# Design review: an antibody Fv against a bacterial Smr domain protein

The target is a bacterial Smr domain-containing protein, possibly represented here by a single domain. Its site combines loops and helical segments, with hydrophobic side chains lying among charged ones.

Target sequence: MDLVVVNLEDGRPTRDMAIRRMIFELNRARAGQAKVVKLIHGYGSSGVGGVLRIAVRKELERMKKRGLIKLYVPGENFEIFSPDTIKMLDNCNALRSDRDLGRFNNGITLVLL

Starting Fv: VH: EVQLVQSGAEVKKPGESLKISCKGSGYSFTLYLIGWVRQMPGKGLEWMGIILPRFGITRYSPSFQGQVTISADKSISTAYLQWSSLKASDTAMYYCARIQNYEEGATYIEYWGQGTLVTVSS VL: QSVLTQPPSVSGAPGQRVTISCTGSSSNIGAGMYVHWYQQLPGTAPKLLIYGNNNRASGVPDRFSGSKSGTSASLAITGLQSEDEADYYCQSFLIRLNYLVFGGGTKLTVL

The predicted pose of the binder on its target:
Amino acid sequence: MDLVVVNLEDGRPTRDMAIRRMIFELNRARAGQAKVVKLIHGYGSSGVGGVLRIAVRKELERMKKRGLIKLYVPGENFEIFSPDTIKMLDNCNALRSDRDLGRFNNGITLVLL
Amino acid sequence: EVQLVQSGAEVKKPGESLKISCKGSGYSFTLYLIGWVRQMPGKGLEWMGIILPRFGITRYSPSFQGQVTISADKSISTAYLQWSSLKASDTAMYYCARIQNYEEGATYIEYWGQGTLVTVSS
Amino acid sequence: QSVLTQPPSVSGAPGQRVTISCTGSSSNIGAGMYVHWYQQLPGTAPKLLIYGNNNRASGVPDRFSGSKSGTSASLAITGLQSEDEADYYCQSFLIRLNYLVFGGGTKLTVL
Repeated sequence: MDLVVVNLEDGRPTRDMAIRRMIFELNRARAGQAKVVKLIHGYGSSGVGGVLRIAVRKELERMKKRGLIKLYVPGENFEIFSPDTIKMLDNCNALRSDRDLGRFNNGITLVLL
Repeated sequence: EVQLVQSGAEVKKPGESLKISCKGSGYSFTLYLIGWVRQMPGKGLEWMGIILPRFGITRYSPSFQGQVTISADKSISTAYLQWSSLKASDTAMYYCARIQNYEEGATYIEYWGQGTLVTVSS
Repeated sequence: QSVLTQPPSVSGAPGQRVTISCTGSSSNIGAGMYVHWYQQLPGTAPKLLIYGNNNRASGVPDRFSGSKSGTSASLAITGLQSEDEADYYCQSFLIRLNYLVFGGGTKLTVL
């Protein structure tokens, strides 16, 4: 499967639990030869989702700098005006018709493995 | 060099259809967004919409959604703008544009076509 | 009405400095969106002048410069020359609508 979807909000995890699960699921997806992982972390202005979003994106930036992922795209930037989105679409056909494409969904982040 | 060469001027009557073209050369056509801009006589520039030719994905400004069709034939590196039924108010200069988007929020027009004048009158 | 507001016209004498403003809002320029500028000489297609707020396109003289502050941007032209007489457009991106927007344009007259 080219696209794997992971809901990091399941079970109402702490920040640290969500990060550990994200790393596990990214490694599992890579071993399964997935191209892109869509992470669902939420975006609430004052809720748990806001904390997860910040923590997830900080860790993804760290992983990118270490070469553990190729790039990531915040859901609010997931649109054809984004060069990184175009790279995602090239690597993952399922994303061309993805319901979040162009929808400014800041509760998700796309990861290119 | 990058060139965008548009089809020639058109003189049409209301109710007629029209398809104008923009051929890109000097770059990898499918890697860049192609947009269309209208300039009515004596007026400013108006964004109409874009296509990503690689996947055929289009986006229209609200003012032009349903008013025109943007398409591309990547086998001949050509984008199109078409009307099913022209109105006198469609009289304008139409430019095609190659979009550069090097990072989020940095979307702009790097290269312009020479323009296609469309005149619609009885 | 234009989302980005420019004065309809500005003028200056040769050798002077002129500025052209581009006023947006918190939803575009104020949200960190870049401002780009185009020059349209009479009877010609527009041409990229400034991109990414303050970067000159290839072949654009140093006397053209761009800046951005808050919800507004400015194009400055120093050492004004007669060939600078043109229409100038700012352009940004509407983050909430995912498309480009132009200012209304400014006609520069060299006196």

Binder residues carry H: (heavy chain) or L: (light chain), and target residues have no prefix. Numbering is sequential along each chain. All structures and outcomes here are computed, and none has been checked by experiment.

In the starting model, H:Leu33 and H:Ile50 cover Ile80 and Phe81, and L:Phe93 also meets Phe81. H:Phe55 lies against Leu89, Asp90 and Arg96, while salt bridges join H:Arg54 to Asp90 and H:Arg59 to Glu79. Each candidate is built on and compared with the reference, the best design so far.

## 1. H:p.Ile50Arg and H:p.Glu104Ile

The calculation strongly disfavors this pair. In the reference, H:Ile50 touches Ile80 and Phe81 and H:Glu104 touches Asn77, but the candidate cannot be placed reliably. Forcing a charged arginine against hydrophobic residues is a plausible cause, though the two effects are not separated.

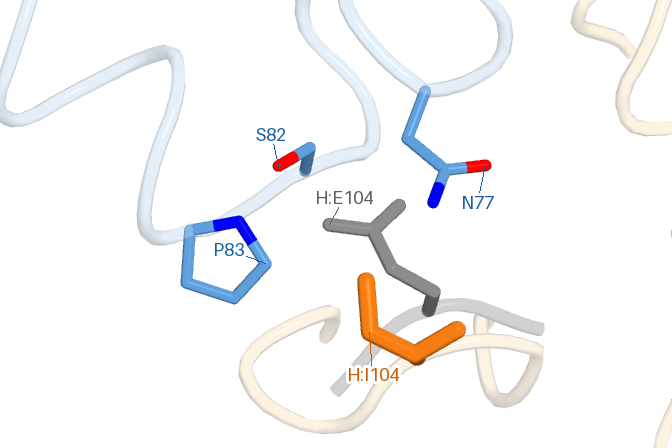
H:p.Glu104Ile is overlaid on the earlier pose, with the old side chain gray, the new one orange, and target residues Asn77, Ser82 and Pro83 blue. Here and below, any dashes link polar atoms that lie close in one sampled model; the text goes by what most predictions agree on, which may be fewer bonds.

## 2. L:p.Arg96Gln and L:p.Asn98Asp

This candidate is also strongly disfavored. The original residues contact Phe104 and Glu79 respectively, and no dependable pose emerges for their replacements. Both mutations make CDR-L3 more negative, which may repel Glu79.

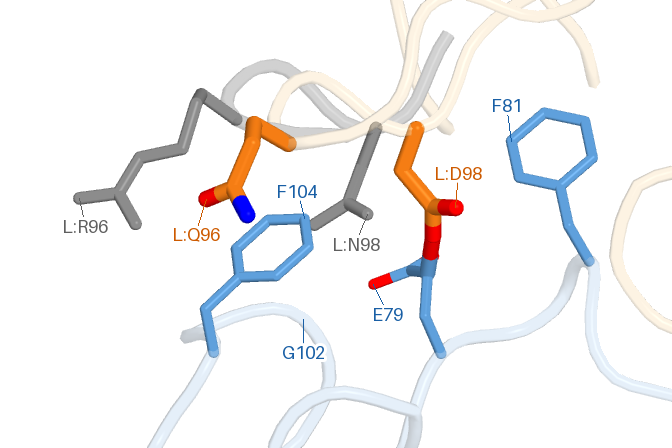
L:p.Arg96Gln and L:p.Asn98Asp appear with Glu79, Phe81, Gly102 and Phe104.

## 3. H:p.Arg54Phe, H:p.Phe55Leu and L:p.Tyr99His

Together these mutations are heavily disfavored, and the binding geometry is uncertain. Phenylalanine cannot reproduce the H:Arg54 salt bridge to Asp90, and leucine offers Leu89 and Arg96 less surface than H:Phe55. Either loss could matter, whereas L:Tyr99 only grazes Phe81.

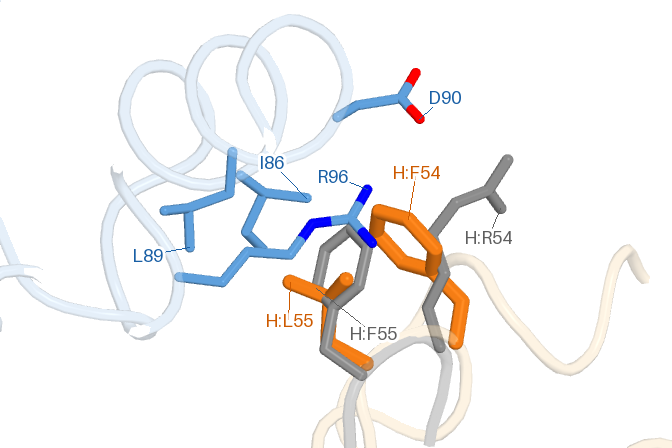
H:p.Arg54Phe and H:p.Phe55Leu are shown with Ile86, Leu89, Asp90 and Arg96.

## 4. H:p.Glu104Leu and L:p.Asn98Gln

The calculation favors this pair, which becomes the reference. Both positions keep their partners, H:Leu104 against Asn77 and L:Gln98 against Glu79, while H:Ile50 loses Ile80 and H:Asn101 loses Pro83. The contacts do not explain the gain, but removing a negative charge near an acidic loop may help.

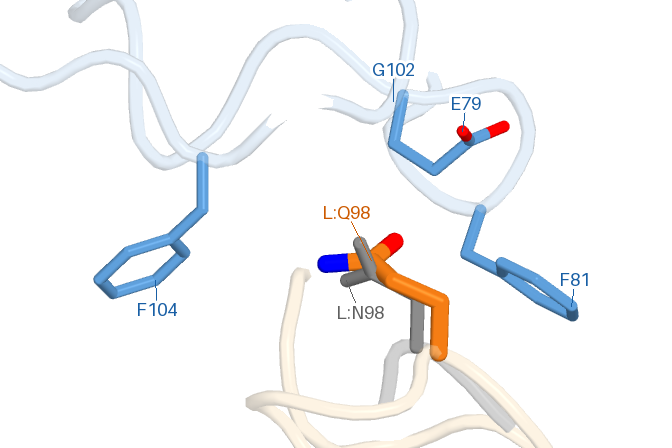
L:p.Asn98Gln is drawn with Glu79, Phe81, Gly102 and Phe104.

## 5. H:p.Leu33Phe, H:p.Leu104Ile and L:p.Ile95Arg

This set is favored, and all three mutations are carried forward. The larger H:Phe33 keeps Ile80 and Phe81 and reaches Ile86, while H:Ile104 adds Ser82 to its Asn77 contact. Where L:Ile95 only brushes Phe104, arginine rests against it and hydrogen-bonds to Asn77 and the Glu76 backbone.

Elsewhere, L:Gln98 trades Glu79 for Phe81 and a bond to the Gly102 backbone, and H:Leu52 leaves Ile80. Wider hydrophobic coverage and new polar bonds may both contribute.

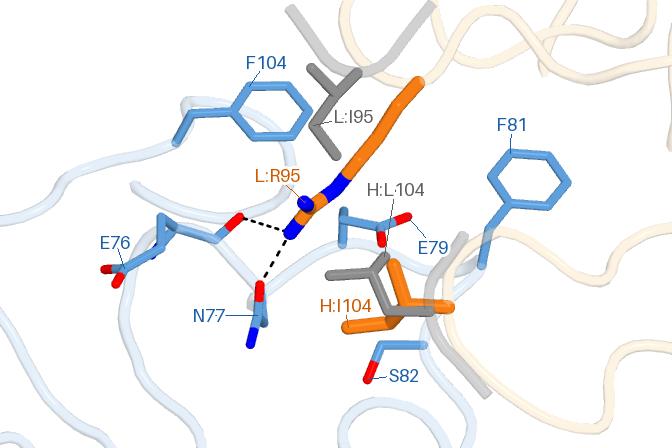
H:p.Leu104Ile and L:p.Ile95Arg appear with Glu76, Asn77, Ser82 and Phe104.

## 6. H:p.Phe55Met and L:p.Phe93Tyr

The calculation has no clear preference, so the reference stays. H:Met55 retains Leu89, Asp90 and Arg96 but misses Ile86, which the phenylalanine now reaches. L:Tyr93 keeps Phe81 and hydrogen-bonds to Glu79, which also gains a salt bridge from L:Arg95. These gains and losses may cancel.

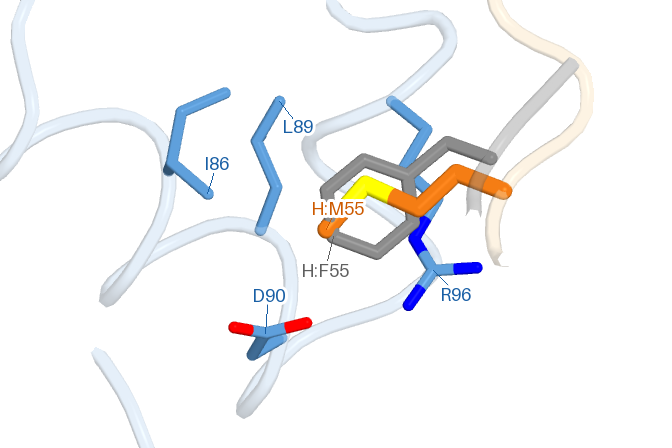
H:p.Phe55Met is shown with Ile86, Leu89, Asp90 and Arg96.

## 7. H:p.Ser28Asn, H:p.Ile57Leu and L:p.Asn55Lys

This candidate comes out about level and is not kept. Neither H:28 nor L:55 has a steady target contact before or after mutation. H:Leu57 only skims Ile80, where isoleucine makes firmer contact, suggesting some tolerance at this position.

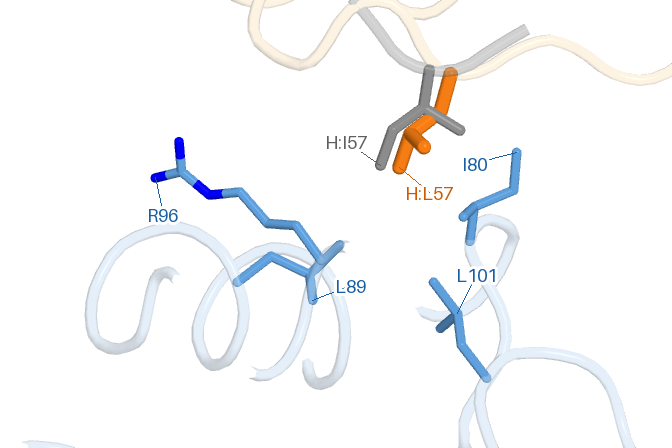
H:p.Ile57Leu is drawn with Ile80, Leu89, Arg96 and Leu101.

## 8. H:p.Phe33Gly, H:p.Phe55Tyr and L:p.Arg96Phe

The combination is disfavored. Glycine at H:33 gives up the ring's contacts with Ile80, Phe81 and Ile86, probably leaving a gap. H:Tyr55 adds hydrogen bonds to Asp90 and the Ile86 backbone, and L:Phe96 still meets Phe104. Lost packing is a likely cost, although the other mutations may share the blame.

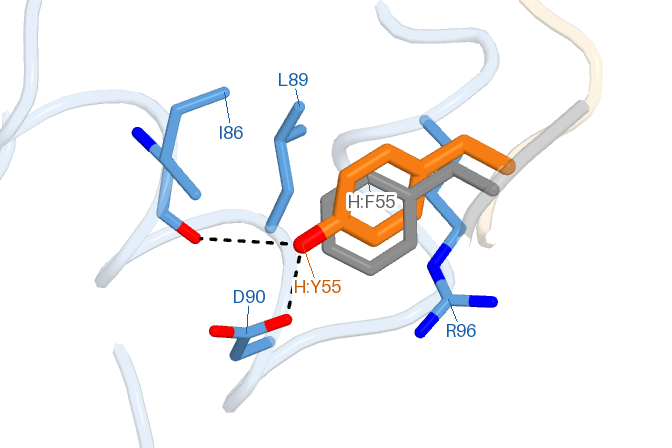
H:p.Phe55Tyr appears with Ile86, Leu89, Asp90 and Arg96.

## 9. H:p.Phe55Tyr, H:p.Asn101Ile and L:p.Phe93Leu

The calculation disfavors this trio. H:Tyr55 hydrogen-bonds to Asp90 but loses Ile86. H:Ile101 exchanges a bond to the Phe81 backbone for contact with Pro83, and L:Leu93 stays on Phe81. H:Phe33 also slips off Phe81, and this candidate alone cannot show which change matters.

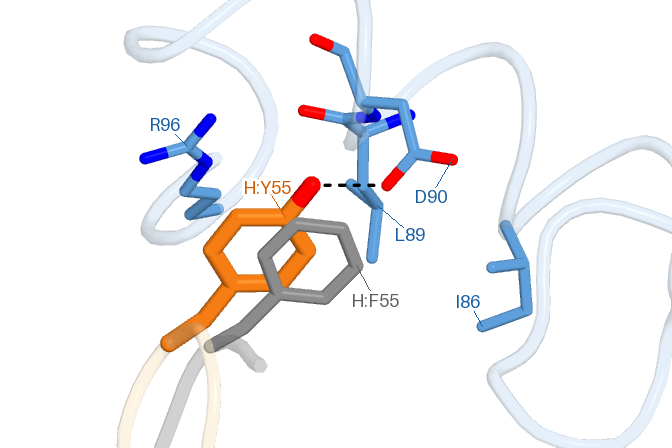
H:p.Phe55Tyr is shown beside Ile86, Leu89, Asp90 and Arg96.

## 10. H:p.Asn101Ile

Alone, this mutation is neither favored nor disfavored, and the reference keeps asparagine. The backbone bond again gives way to Pro83 packing, and H:Phe33 again leaves Phe81. Those changes therefore seem insufficient to explain candidate 9.

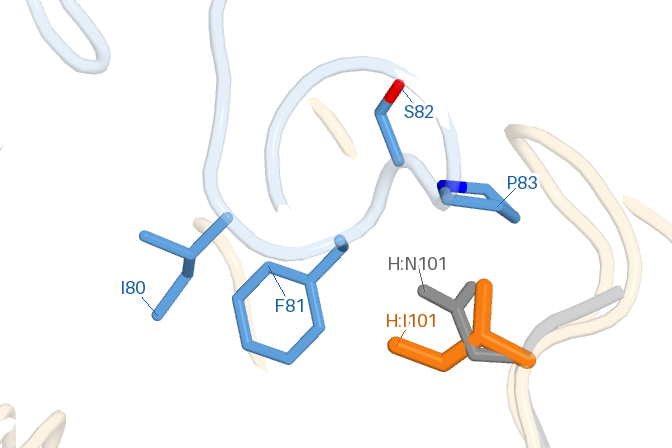
H:p.Asn101Ile is drawn with Ile80, Phe81, Ser82 and Pro83.

## 11. H:p.Phe33Leu, L:p.Arg95Ile and L:p.Gln98Asn

Restoring these starting residues is disfavored. H:Leu33 falls short of Ile86, and L:Ile95 keeps Phe104 but cannot hydrogen-bond to Glu76 or Asn77. L:Asn98 retains the Gly102 bond while shifting from Phe81 and Phe104 to Glu79. The result supports the larger residues as a group.

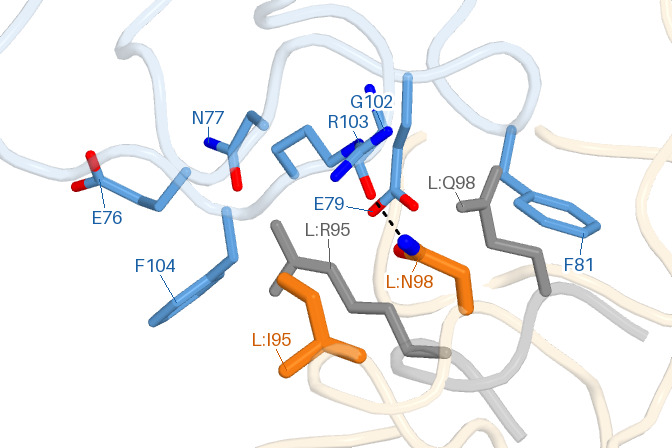
L:p.Arg95Ile and L:p.Gln98Asn appear with Glu76, Asn77, Glu79, Phe81, Gly102 and Phe104.

## 12. L:p.Phe93Leu

The calculation favors this single mutation, and it joins the reference. Leucine contacts Phe81 just as phenylalanine does, but other residues adjust. H:Leu52 replaces H:Ile57 on Ile80, H:Asn101 moves its hydrogen bond from the Phe81 backbone to that of Ile80, L:Arg95 settles against Glu79, and L:Gln98 releases Gly102.

The smaller side chain may let the target loop seat more comfortably. The result also casts suspicion on H:Tyr55 in candidate 9, though effects need not be additive.

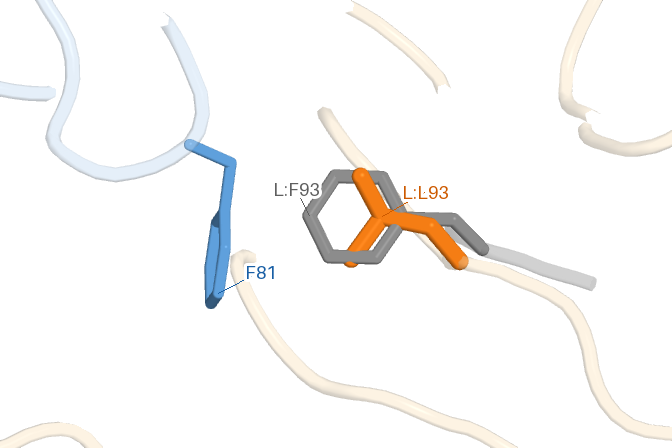
L:p.Phe93Leu is shown with Phe81.

## 13. L:p.Arg95Lys

Although it preserves charge, this mutation is disfavored. Lysine keeps the Asn77 hydrogen bond and still touches Glu79 and Phe104, but loses the Glu76 backbone bond and the Glu79 salt bridge. L:Gln98 also loses its bond to Glu79. Arginine's broad guanidinium group probably engages several partners in a way that lysine's amine cannot.

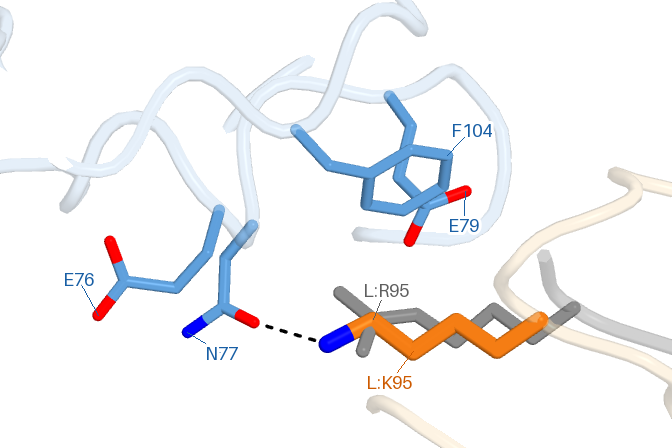
L:p.Arg95Lys is drawn with Glu76, Asn77, Glu79 and Phe104.

## 14. H:p.Ile50Thr, H:p.Phe55Ser and H:p.Tyr102Arg

This candidate is disfavored by a wide margin. H:Thr50 scarcely reaches Phe81, and H:Ser55 replaces packing across Ile86, Leu89, Asp90 and Arg96 with a hydrogen bond from its own backbone to Arg96. H:102 only brushes Pro83 in either form. Small polar residues probably leave the hydrophobic surfaces poorly covered.

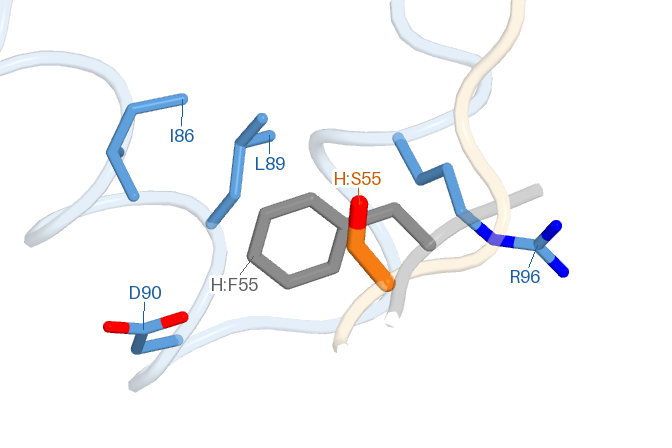
H:p.Phe55Ser appears with Ile86, Leu89, Asp90 and Arg96.

## 15. H:p.Ile50Leu, H:p.Phe55His and L:p.Gln98Tyr

The calculation strongly disfavors these mutations. H:Leu50 keeps Phe81, while H:His55 gains hydrogen bonds to Asp90 and Arg96 but loses Ile86. L:Tyr98 bonds to the Glu76 backbone instead of Glu79, and L:Arg95 loses its Glu79 salt bridge. Crowding by tyrosine and weaker hydrophobic contact at H:55 are both possible causes.

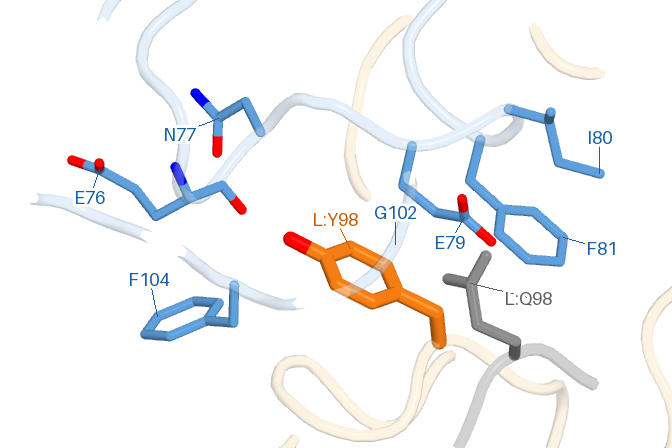
L:p.Gln98Tyr is shown with Glu76, Glu79, Phe81 and Phe104.

## 16. H:p.Phe55Tyr and H:p.Glu103Gly

This pair is sharply disfavored. H:Tyr55 keeps the ring's contacts and adds a hydrogen bond to Asp90, and H:103 remains marginal to Phe81 and Pro83. However, H:Asn101 loses its Ile80 bond and H:Ile104 leaves Asn77 and Ser82. Glycine may loosen CDR-H3, though a cost from tyrosine cannot be excluded.

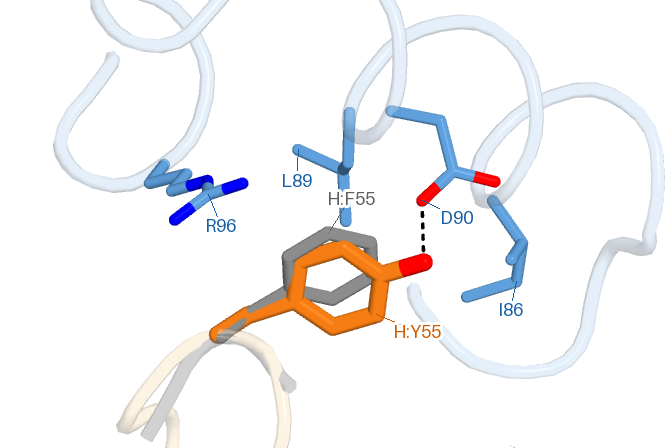
H:p.Phe55Tyr is drawn with Ile86, Leu89, Asp90 and Arg96.

## The resulting design

Candidate 12 is the best overall, and the calculation strongly favors it over the start. It carries H:p.Leu33Phe, H:p.Glu104Ile, L:p.Phe93Leu, L:p.Ile95Arg and L:p.Asn98Gln, and its interface is predicted with confidence.

Final Fv: VH: EVQLVQSGAEVKKPGESLKISCKGSGYSFTLYFIGWVRQMPGKGLEWMGIILPRFGITRYSPSFQGQVTISADKSISTAYLQWSSLKASDTAMYYCARIQNYEIGATYIEYWGQGTLVTVSS VL: QSVLTQPPSVSGAPGQRVTISCTGSSSNIGAGMYVHWYQQLPGTAPKLLIYGNNNRASGVPDRFSGSKSGTSASLAITGLQSEDEADYYCQSLLRRLQYLVFGGGTKLTVL

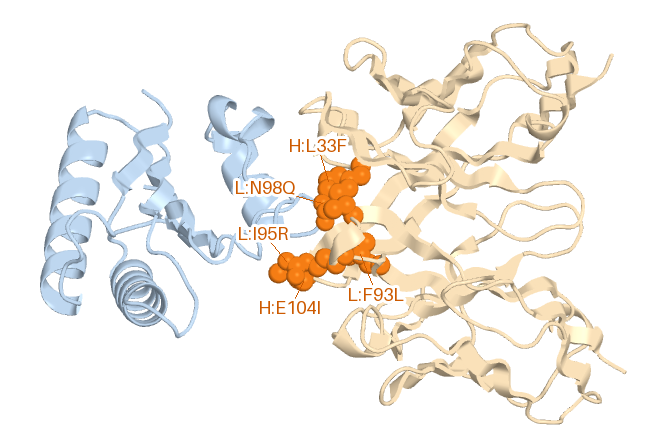
The whole complex shows the target in pale blue, the binder in pale orange, and side chains that differ from the start as orange spheres.

## What this target wants

The predictions favor a largely hydrophobic enclosure for Ile80 and Phe81, built from H:Phe33, H:Ile50, H:Leu52, H:Thr107, L:Leu93 and L:Leu100. Fit appears to matter more than bulk, since leucine outperforms phenylalanine at L:93. H:101 accepts either asparagine or isoleucine.

Along Glu76, Asn77 and Glu79, they favor arginine over lysine at L:95. Glutamine at L:98 and an aliphatic residue at H:104 also suit this loop, although, like H:Phe33, they are supported only in combinations.

Against Ile86, Leu89, Asp90 and Arg96, the preferred arrangement is a large nonpolar residue at H:55, phenylalanine or possibly methionine, beside the H:Arg54 salt bridge. Every candidate with tyrosine, histidine or serine at H:55 is disfavored despite added hydrogen bonds.

On the evidence of combined mutations, the predictions also argue against polar or charged residues at H:50, glycine at H:33 or H:103, and a more negative CDR-L3.